The target is the HPt domain-containing protein from a Rhodospirillaceae bacterium.

Target sequence: MWSSGRLEMDKITMANDPQDLSQKLAHLQAKYIAQFESRFDNITAALELLQGQNSLEDKAEGLKTLEYLTHKLAGSGATYGFPEITLAAKKIERACLQIKKTGQTLSTKDYDQLVLLVQDLAEAKPEN

Starting binder design: EDIIDMLIEILDEPIDADYAELHARLREVLDIAEEQLRRGDDEVLREIVRVARRMLDAYFDYN

Predicted starting complex, target first:
């Protein structure tokens, strides 16, 4: 049992394999971009909750959702070679946090700023 | 524990976790990779360090 050479070979740690890392990163990169359109649609929907005719509760939910979604999107953009996505998403997240700090009421200026920042995010996606 | 898989798991779950927990896991990967690099140079370990540091820089603003 303990003398089997097969068990010793099974325990040999594989050397770090550049193709394994590269393939796994490429898979995550493809997944990130494939999900971007759906995430952006959800960002746009959250932005729509912030419009002036909506209730304070809907606006609070929209701001929270927008912060969460842009936080998610920023976390790995630069890592996969899309730094413009990370930068644009971080700007939206920071604006959401700043509005939340001040914010009983989302101002027209705050909303207009978020619209422009979301437009910048739309332009940050690489052309394929 | 396979360091490639550790990094990939962190990258696959970028935002659902607590900022502090994600940051701690990523620093752990960095510490392991840098310690192994002190024992011998390795192209994959250098790439892991580069990827982990890029994520830390892009995701966590220290100012």
């Amino acid at each position: 049992m303990w003398s089997s050479g097969r068990l010793e070979m099974d325990k040999i740690t594989m050397a770090n394999d550049p193709q394994d890392l590269s393939q796994k990163l490429a898979h995550l990169q493809a997944k990130y971009i494939a999900q971007f359109e759906s995430r952006f649609d959800n960002i746009t929907a959250a932005l729509e909750l912030l419009q002036g005719q909506n209730s304070l509760e809907d606006k609070a939910e929209g701001l929270k959702t927008l912060e969460y979604l842009t936080h998610k999107l920023a976390g790995s953009g630069a890592t996969y070679g899309f730094p413009e996505i990370t930068l644009a998403a971080k700007k939206i997240e920071r604006a959401c946090l700043q509005i939340k700090k001040t914010g009983q009421t989302l101002s027209t200026k705050d909303y207009d700023q978020l619209v422009l920042l979301v437009q910048d995010l739309a332009e940050a996606k690489p052309e394929n | 524990e396979d360091i490639i898989d550790m990094l990939i798991e962190i990258l696959d779950e970028p935002i659902d976790a607590d900022y502090a927990e994600l940051h701690a896991r990523l620093r752990e990967v960095l510490d392991i990779a840098e310690e192994q690099l002190r024992r011998g140079d390795d192209e994959v370990l250098r790439e892991i360090v580069r990827v982990a540091r890029r994520m830390l820089d892009a995701y966590f603003d220290y100012n």

Every structure, contact and outcome described here was computed, not measured, so any conclusion about binding is a prediction.

The first design carried three mutations in the binder: D18->P, Y19->P and R54->I. D18, in a loop, had no steady contact with the target. Y19, in helix 2, hydrogen-bonded to the target's H71 and E93 and lay against H71, while R54, in helix 3, rested on the target's A78. The verdict on the three together was reduced predicted binding, and the starting design remained the best so far. The model no longer settled on one way of docking, so there were no new contacts to read. Two adjacent prolines may have disturbed the start of helix 2, since proline fits poorly inside helices, but this design could not separate them from R54->I.

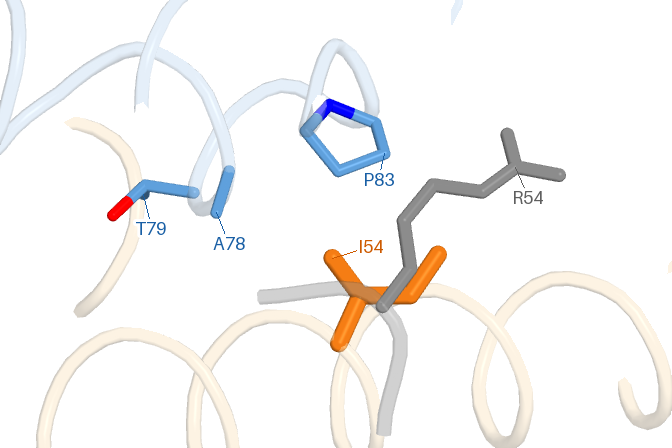
Close-up of R54->I in the binder, with the old side chain in gray, the new one in orange and the target's A78, T79 and P83 in blue. Here and below, any dashes link polar atoms that lie close in one sampled model; some don't hold up in repeat predictions, and the text doesn't count them.

The second design changed one helix 3 residue, V44->E. V44 had nestled against the target's N16, D17, P18 and L21. Following V44->E, the target was predicted to be bound worse than by the best design so far, which stayed as it was. The binder lost its well-defined placement. A likely reason is charge: glutamate put a negative group where a small nonpolar side chain had sat, close to the target's own acidic D17.

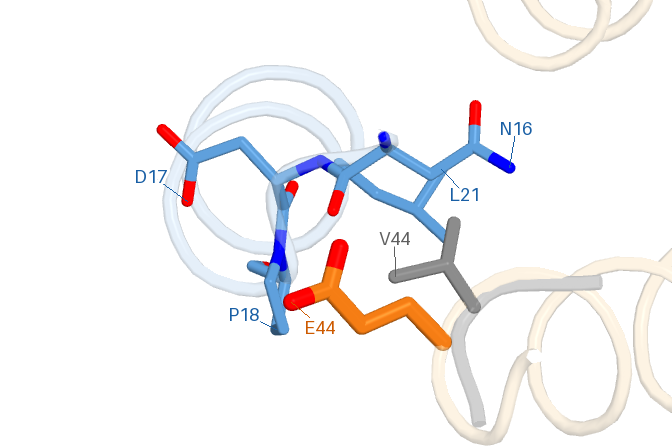
Close-up of V44->E, laid onto the earlier design's pose, with the target's N16, D17, P18 and L21.

Next came L11->M, D16->Y and E47->N. L11, in helix 1, packed against the target's L28, T79 and Y80, and its backbone hydrogen-bonded to Y80. D16, in a loop, only brushed the target's Y68, and E47, in helix 3, lay against L21. Predicted affinity after these mutations stood below that of the best design so far, which was kept. No reliable docking emerged, and the contacts cannot say which of the three was responsible.

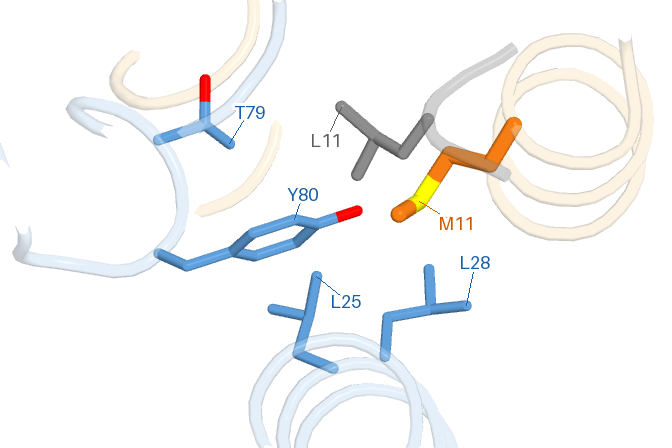
Close-up of L11->M, laid onto the earlier design's pose, with the target's L25, L28, T79 and Y80.

The following design had a single mutation, V51->A, in helix 3. V51 made only light contact with the target's L25 and T79. Owing to V51->A, the complex was predicted to weaken, and the best design so far did not change. The docked position became uncertain. Alanine is smaller and fills less nonpolar space, which may have mattered, although such slight contacts do not fully explain the loss.

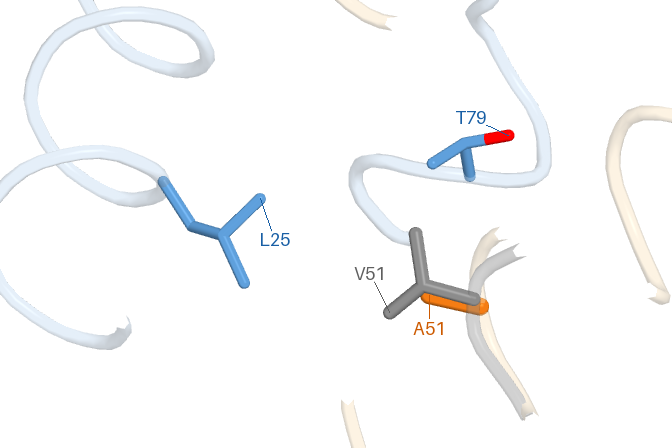
Close-up of V51->A, laid onto the earlier design's pose, with the target's L25 and T79.

R54->I was then tried alone. The arginine it replaced had rested on the target's A78. The verdict on R54->I was improved predicted binding, so I54 was carried forward. The new isoleucine still packed on A78, and nearby A58 now touched the target's G75 while giving up its backbone hydrogen bond to K90. A nonpolar side chain probably suits A78 better than a charged one. The result also suggests that the first design's loss came from its prolines, or from their combination with I54.

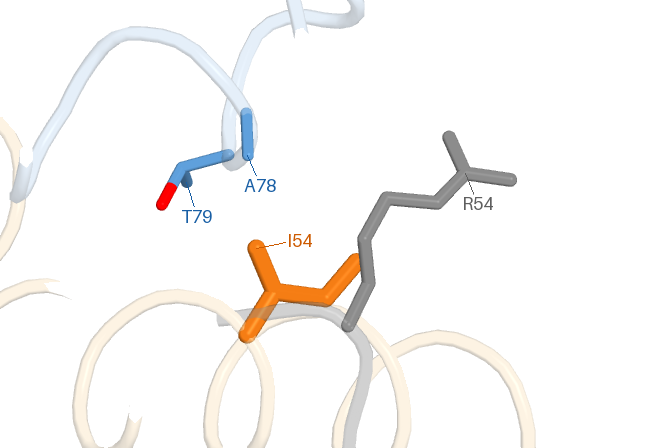
Close-up of R54->I in the binder, with the target's A78 and T79.

Onto that background went I3->S, D57->Y and Y59->W. I3, in helix 1, grazed the target's N16. In helix 3, the backbone of D57 hydrogen-bonded to K90, while Y59 packed on H71, K72 and G75, with its backbone hydrogen-bonded to H71. Following these mutations, the target was predicted to be bound far worse than by the best design so far, which stood. The model could not place the binder dependably. Tryptophan's extra bulk may have been hard to fit at position 59, but the other two changes are equally open to suspicion.

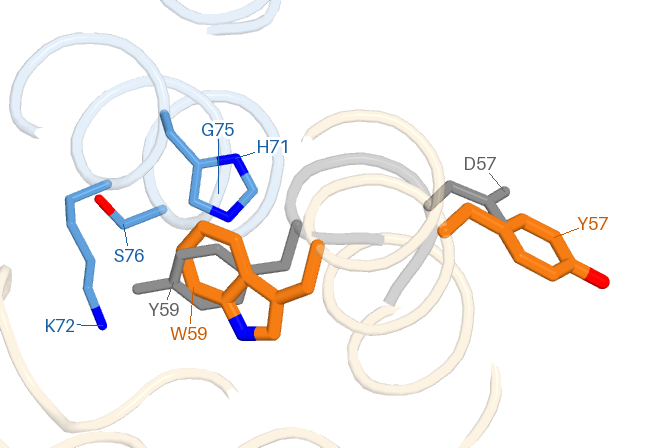
Close-up of Y59->W and D57->Y, laid onto the earlier design's pose, with the target's H71, K72, G75 and S76.

Another design combined V44->A, A58->M and Y62->V. V44 packed on the target's N16 and P18, and A58 on G75. Y62, in the loop at the end of the binder, hydrogen-bonded to E93 and lay against E93, R94 and L97. Predicted affinity after this trio stood far below that of the best design so far, which was retained. The binding position was lost. Methionine is much larger than the alanine that met G75, so crowding there is one possible cause among three.

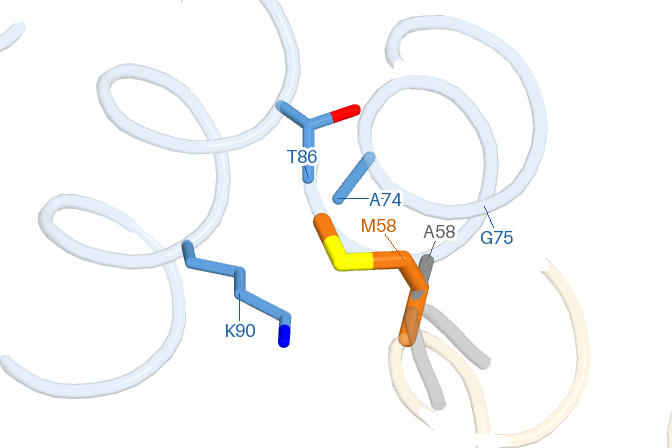
Close-up of A58->M, laid onto the earlier design's pose, with the target's A74, G75, T86 and K90.

Four mutations came together next: L11->F, A17->G, V44->L and D61->F. L11 packed on the target's L28 and T79, and V44 on N16 and P18. The loop residues A17 and D61 had no steady contact. Owing to these four, the complex was predicted to weaken greatly, and the best design so far was left alone. Again the model gave no trustworthy placement. Larger side chains at 11 and 44 may have crowded close-packed spots, though the individual effects remain unknown.

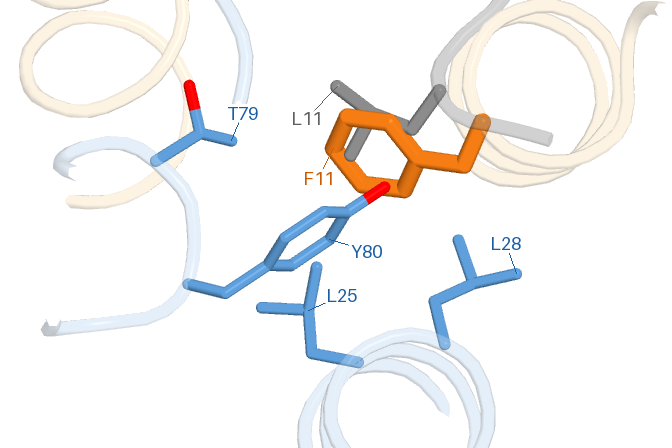
Close-up of L11->F, laid onto the earlier design's pose, with the target's L25, L28, T79 and Y80.

The next set was D5->G, D42->M and Y62->R. D5, in helix 1, formed a salt bridge with the target's K24 while sitting near the like-charged D20. D42, in a loop, hydrogen-bonded to N16, and Y62 contacted E93, R94 and L97. The verdict on the set was strongly reduced predicted binding, so nothing was carried forward. The docking fell apart in the model. Glycine cannot pair with K24, and methionine lacks aspartate's charge and hydrogen-bonding ability, so lost polar contacts are a plausible cause, with no way to rank them.

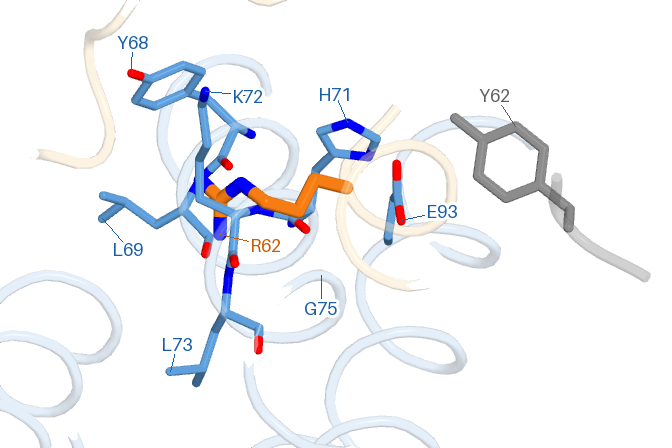
Close-up of Y62->R, laid onto the earlier design's pose, with the target's Y68, L69, H71, K72, L73, G75 and E93.

E1->P, L7->F, M55->A and D61->G were then combined. E1, L7 and D61 had no steady contact with the target, and M55, in helix 3, only skimmed G75 and T79. Following these mutations, the target was predicted to be bound better than by the best design so far, and all four were kept. F7 now lightly touched L21 and L25, and A55 still grazed T79. Elsewhere, I4 gained contact with D20 and I48 with L21, while Y62 lost R94. The aromatic F7 may have added some nonpolar contact, but the gain belongs to the group.

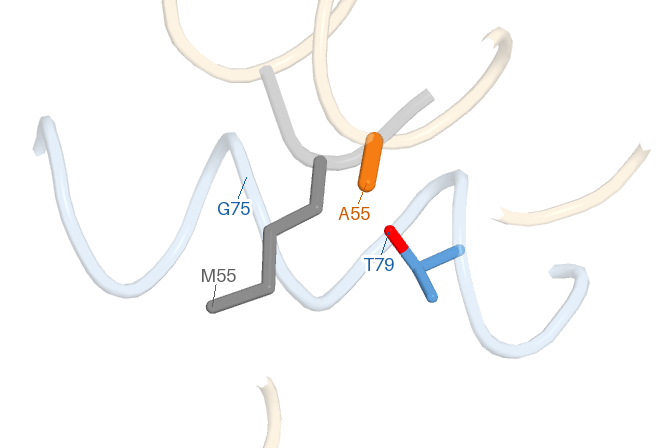
Close-up of M55->A in the binder, with the target's G75 and T79.

I3->L was tested alone. I3 had touched the target's N16 only lightly. Predicted affinity after I3->L stood about level with that of the best design so far, which was not replaced. L3 made no steady contact, and I4 lost its packing on D20. Isoleucine and leucine are similar in size and polarity, which fits the small effect.

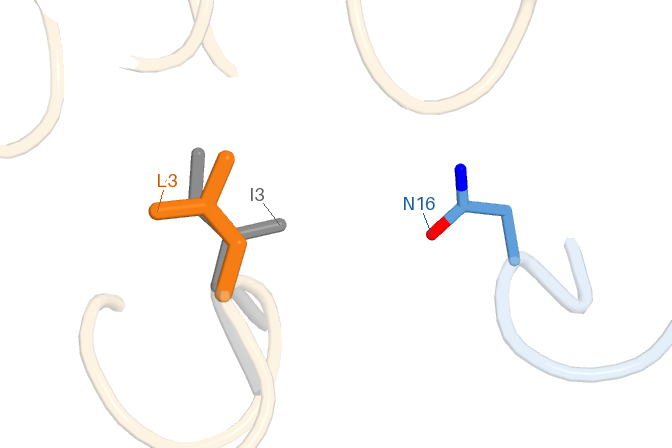
Close-up of I3->L in the binder, with the target's N16.

One helix 1 position along, I4->T was also made alone. I4 packed on the target's D20 and L21. Owing to I4->T, the complex was predicted to weaken, and I4 stayed. T4 kept its contact with L21 but not D20, and the whole binder shifted, with L11's backbone regaining its hydrogen bond to Y80. Threonine is smaller and more polar, so it probably made a poorer partner for L21. Losing D20 is a weaker explanation, since I3->L lost it too at no clear cost.

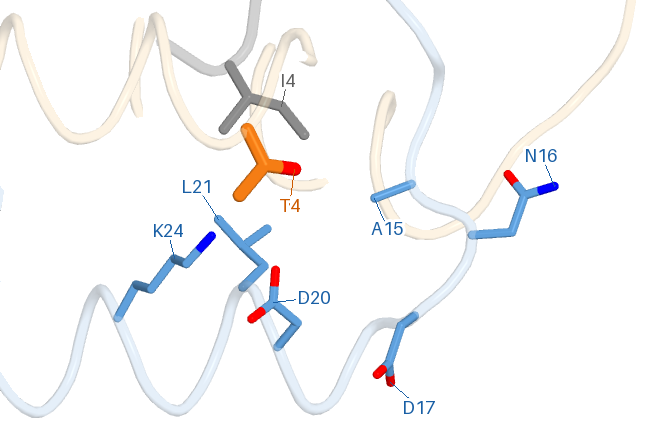
Close-up of I4->T in the binder, with the target's A15, N16, D17, D20, L21 and K24.

The next design joined I15->E, A17->G and Y19->P. I15, in a loop, packed on the target's Y68 and K72, with its backbone hydrogen-bonded to Y68. A17 brushed Y68, and Y19 packed on Y68 and H71. The verdict on the three was essentially unchanged predicted binding, and the best design so far was kept. E15 formed a salt bridge with the target's R39 and kept the backbone bond to Y68, while P19 lost steady contact. The new charge pairing may have offset the lost aromatic contact. Here P19 was tolerated, which leaves P18, or the proline pair, as the likelier trouble in the first design.

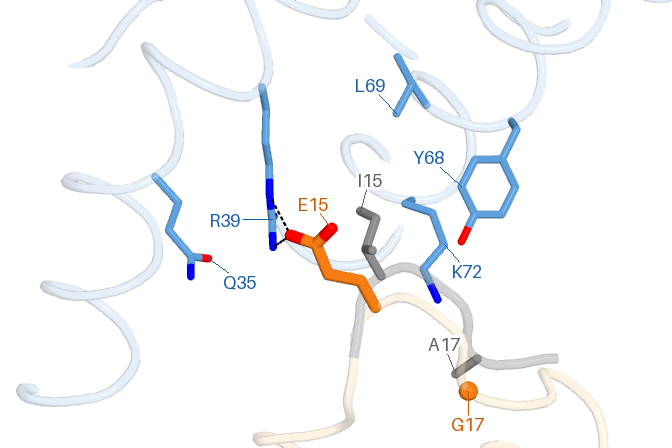
Close-up of I15->E and A17->G in the binder, with the target's Q35, R39, Y68, L69 and K72.

I3->L and I15->E then appeared together with L45->W. I3 and L45, the latter in helix 3, each only grazed the target's N16, while I15 packed on Y68 and K72. Following these mutations, the target was predicted to be bound better than by the best design so far, so L3, E15 and W45 were carried forward. W45 packed on M14, A15 and N16, and L3 now met M14 and formed a backbone-to-backbone hydrogen bond with T13. D2 reached T13, and I32 and Q36 reached M14. E15 touched Y68 and K72 only lightly. Tryptophan's broad nonpolar surface probably helped cover M14, but W45 was never tested alone.

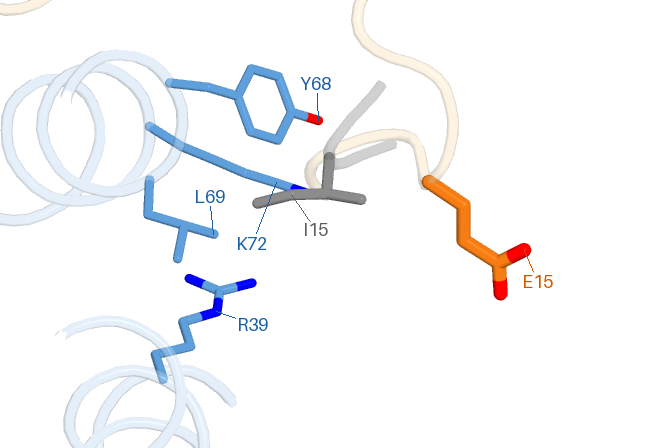
Close-up of I15->E in the binder, with the target's R39, Y68, L69 and K72.

D2->S followed on its own. D2, in the loop before helix 1, packed on the target's T13 and lay near the like-charged D20. Predicted affinity after D2->S stood about level with that of the best design so far, which remained in place. S2 lightly touched I12, T13 and A15, and I4 gained N16. Relief from the acidic D20 may have balanced the thinner contact with T13.

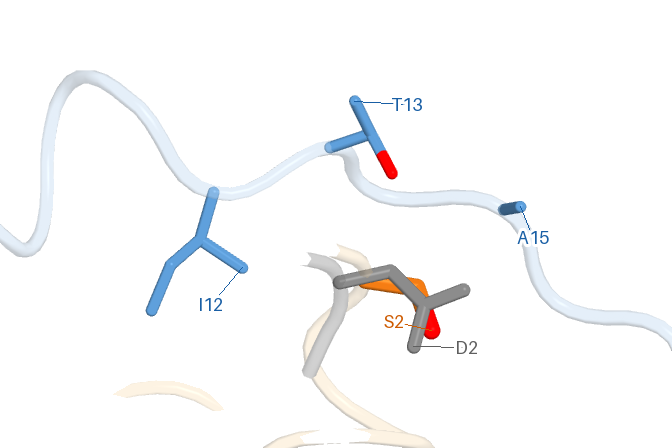
Close-up of D2->S in the binder, with the target's I12, T13 and A15.

The same D2->S was then combined with W45->Y and G61->Q. W45 packed on M14, A15 and N16, and G61 had no steady contact. Owing to this combination, the complex was predicted to weaken, and W45 was kept. Y45 hydrogen-bonded to N16 and packed on it, but no longer covered M14 or A15. Since D2->S alone had been neutral and Q61 touched nothing steadily, the smaller aromatic at 45 is the leading suspect, though not an isolated one.

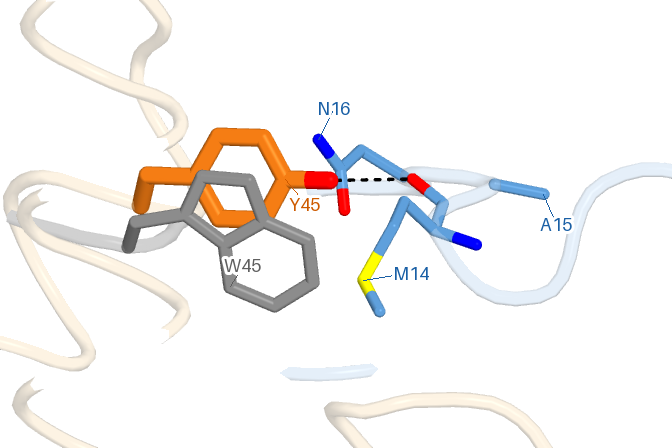
Close-up of W45->Y in the binder, with the target's M14, A15 and N16.

D2->S appeared again, now with D31->R and N63->L. D31, in helix 2, had no steady contact, and N63, at the binder's end, only brushed the target's R94. The verdict on this set was improved predicted binding, and S2, R31 and L63 were carried forward. L63 packed on K90 and E93, P1 on M1, and M6 on M1 and W2, while I32 lost M14. L63's larger nonpolar surface may have contributed, but R31 still touched nothing steadily and the gain cannot be divided.

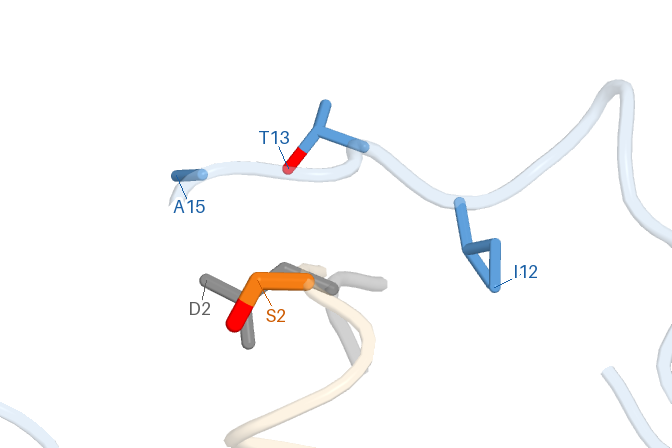
Close-up of D2->S in the binder, with the target's I12, T13 and A15.

L11->A, I54->F, Y62->F and L63->I were introduced together. L11 packed on the target's L28, with its backbone hydrogen-bonded to Y80. I54 packed on A78, Y62 grazed K90, and L63 lay on K90 and E93. Following these mutations, the target was predicted to be bound far worse than by the best design so far, which was unchanged. The model lost any firm docking. Alanine at 11 would leave much less nonpolar surface for L28, a plausible contributor among four.

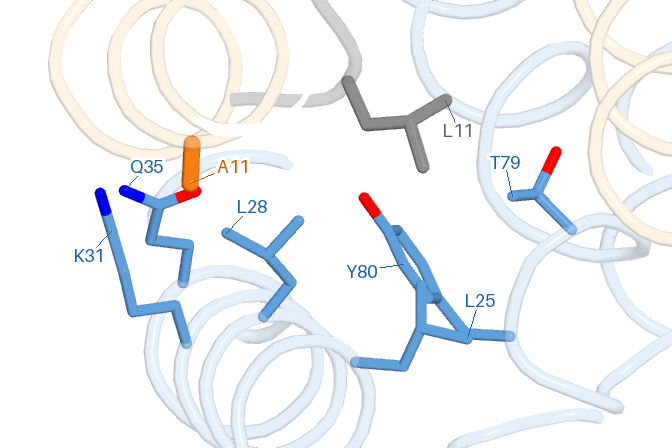
Close-up of L11->A, laid onto the earlier design's pose, with the target's L25, L28, K31, Q35, T79 and Y80.

The last design carried E13->Q, E15->V, A24->S and E47->N. In the loop after helix 1, E13 formed a salt bridge with the target's K72 and E15 one with R39. A24, in helix 2, brushed G5, and E47 packed on L21. Predicted affinity after these mutations stood below that of the best design so far. Q13 lost steady contact, V15 kept Y68 but not R39, and N47 barely reached L21. Losing two salt bridges is a reasonable explanation, though the four changes were not separated.

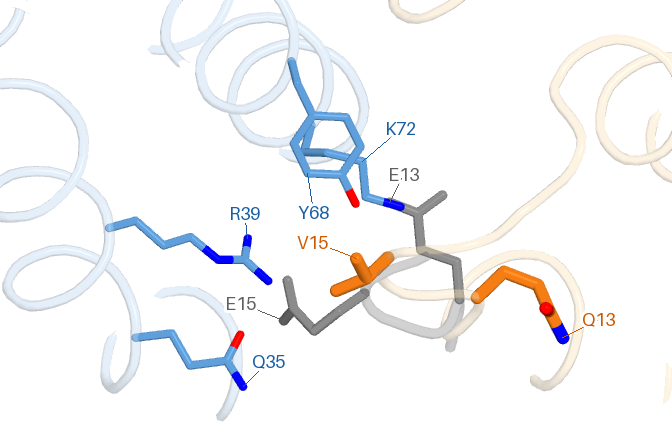
Close-up of E15->V and E13->Q in the binder, with the target's Q35, R39, Y68 and K72.

The overall best was therefore the design with S2, R31 and L63 added to the earlier gains, predicted to bind far better than the starting design.

Final binder design: PSLIDMFIEILDEPEDADYAELHARLREVLRIAEEQLRRGDDEVWREIVRVARIALDAYFGYL

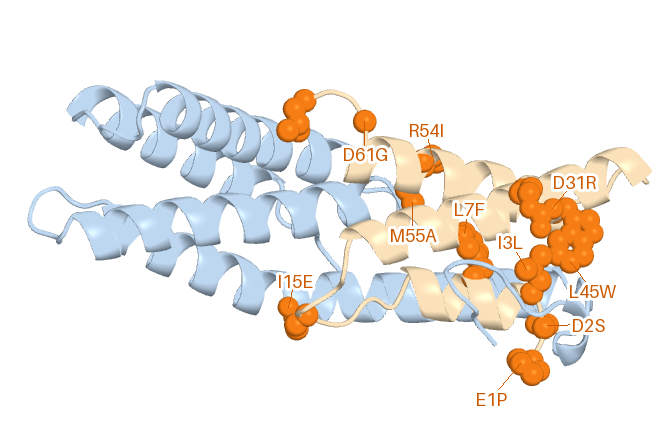
The whole final complex, with the target in pale blue, the binder in pale orange and the side chains that differ from the start as orange spheres.

For this target, the predictions favor a nonpolar helix 1 face: I4, I8 and L11 against the target's L21, L25 and L28. Threonine at 4 was unfavorable by itself, and methionine, phenylalanine and alanine at 11 all appeared in losing combinations. Around that face, acidic residues suit the target's lysines and arginine: D5 with K24, D12 with K31, E13 with K72 and E15 with R39.

In helix 3, they favor a small nonpolar residue at 44, beside N16, D17 and P18, where glutamate alone was harmful. Isoleucine at 54, against A78, has the clearest support, having helped alone. V51 is worth keeping despite its light contacts. W45 over M14 and N16, and L63 over K90 and E93, look useful, but each arrived in company. Keeping A58 and Y59 near G75 and H71 is sensible, though their replacements were never tested singly.

Positions 2 and 3 seem more forgiving, since serine and leucine there were neutral alone. The main things to avoid are acidic groups beside D17, polar or shortened side chains on the nonpolar face, and paired prolines at 18 and 19, with that last caution resting on a combined result.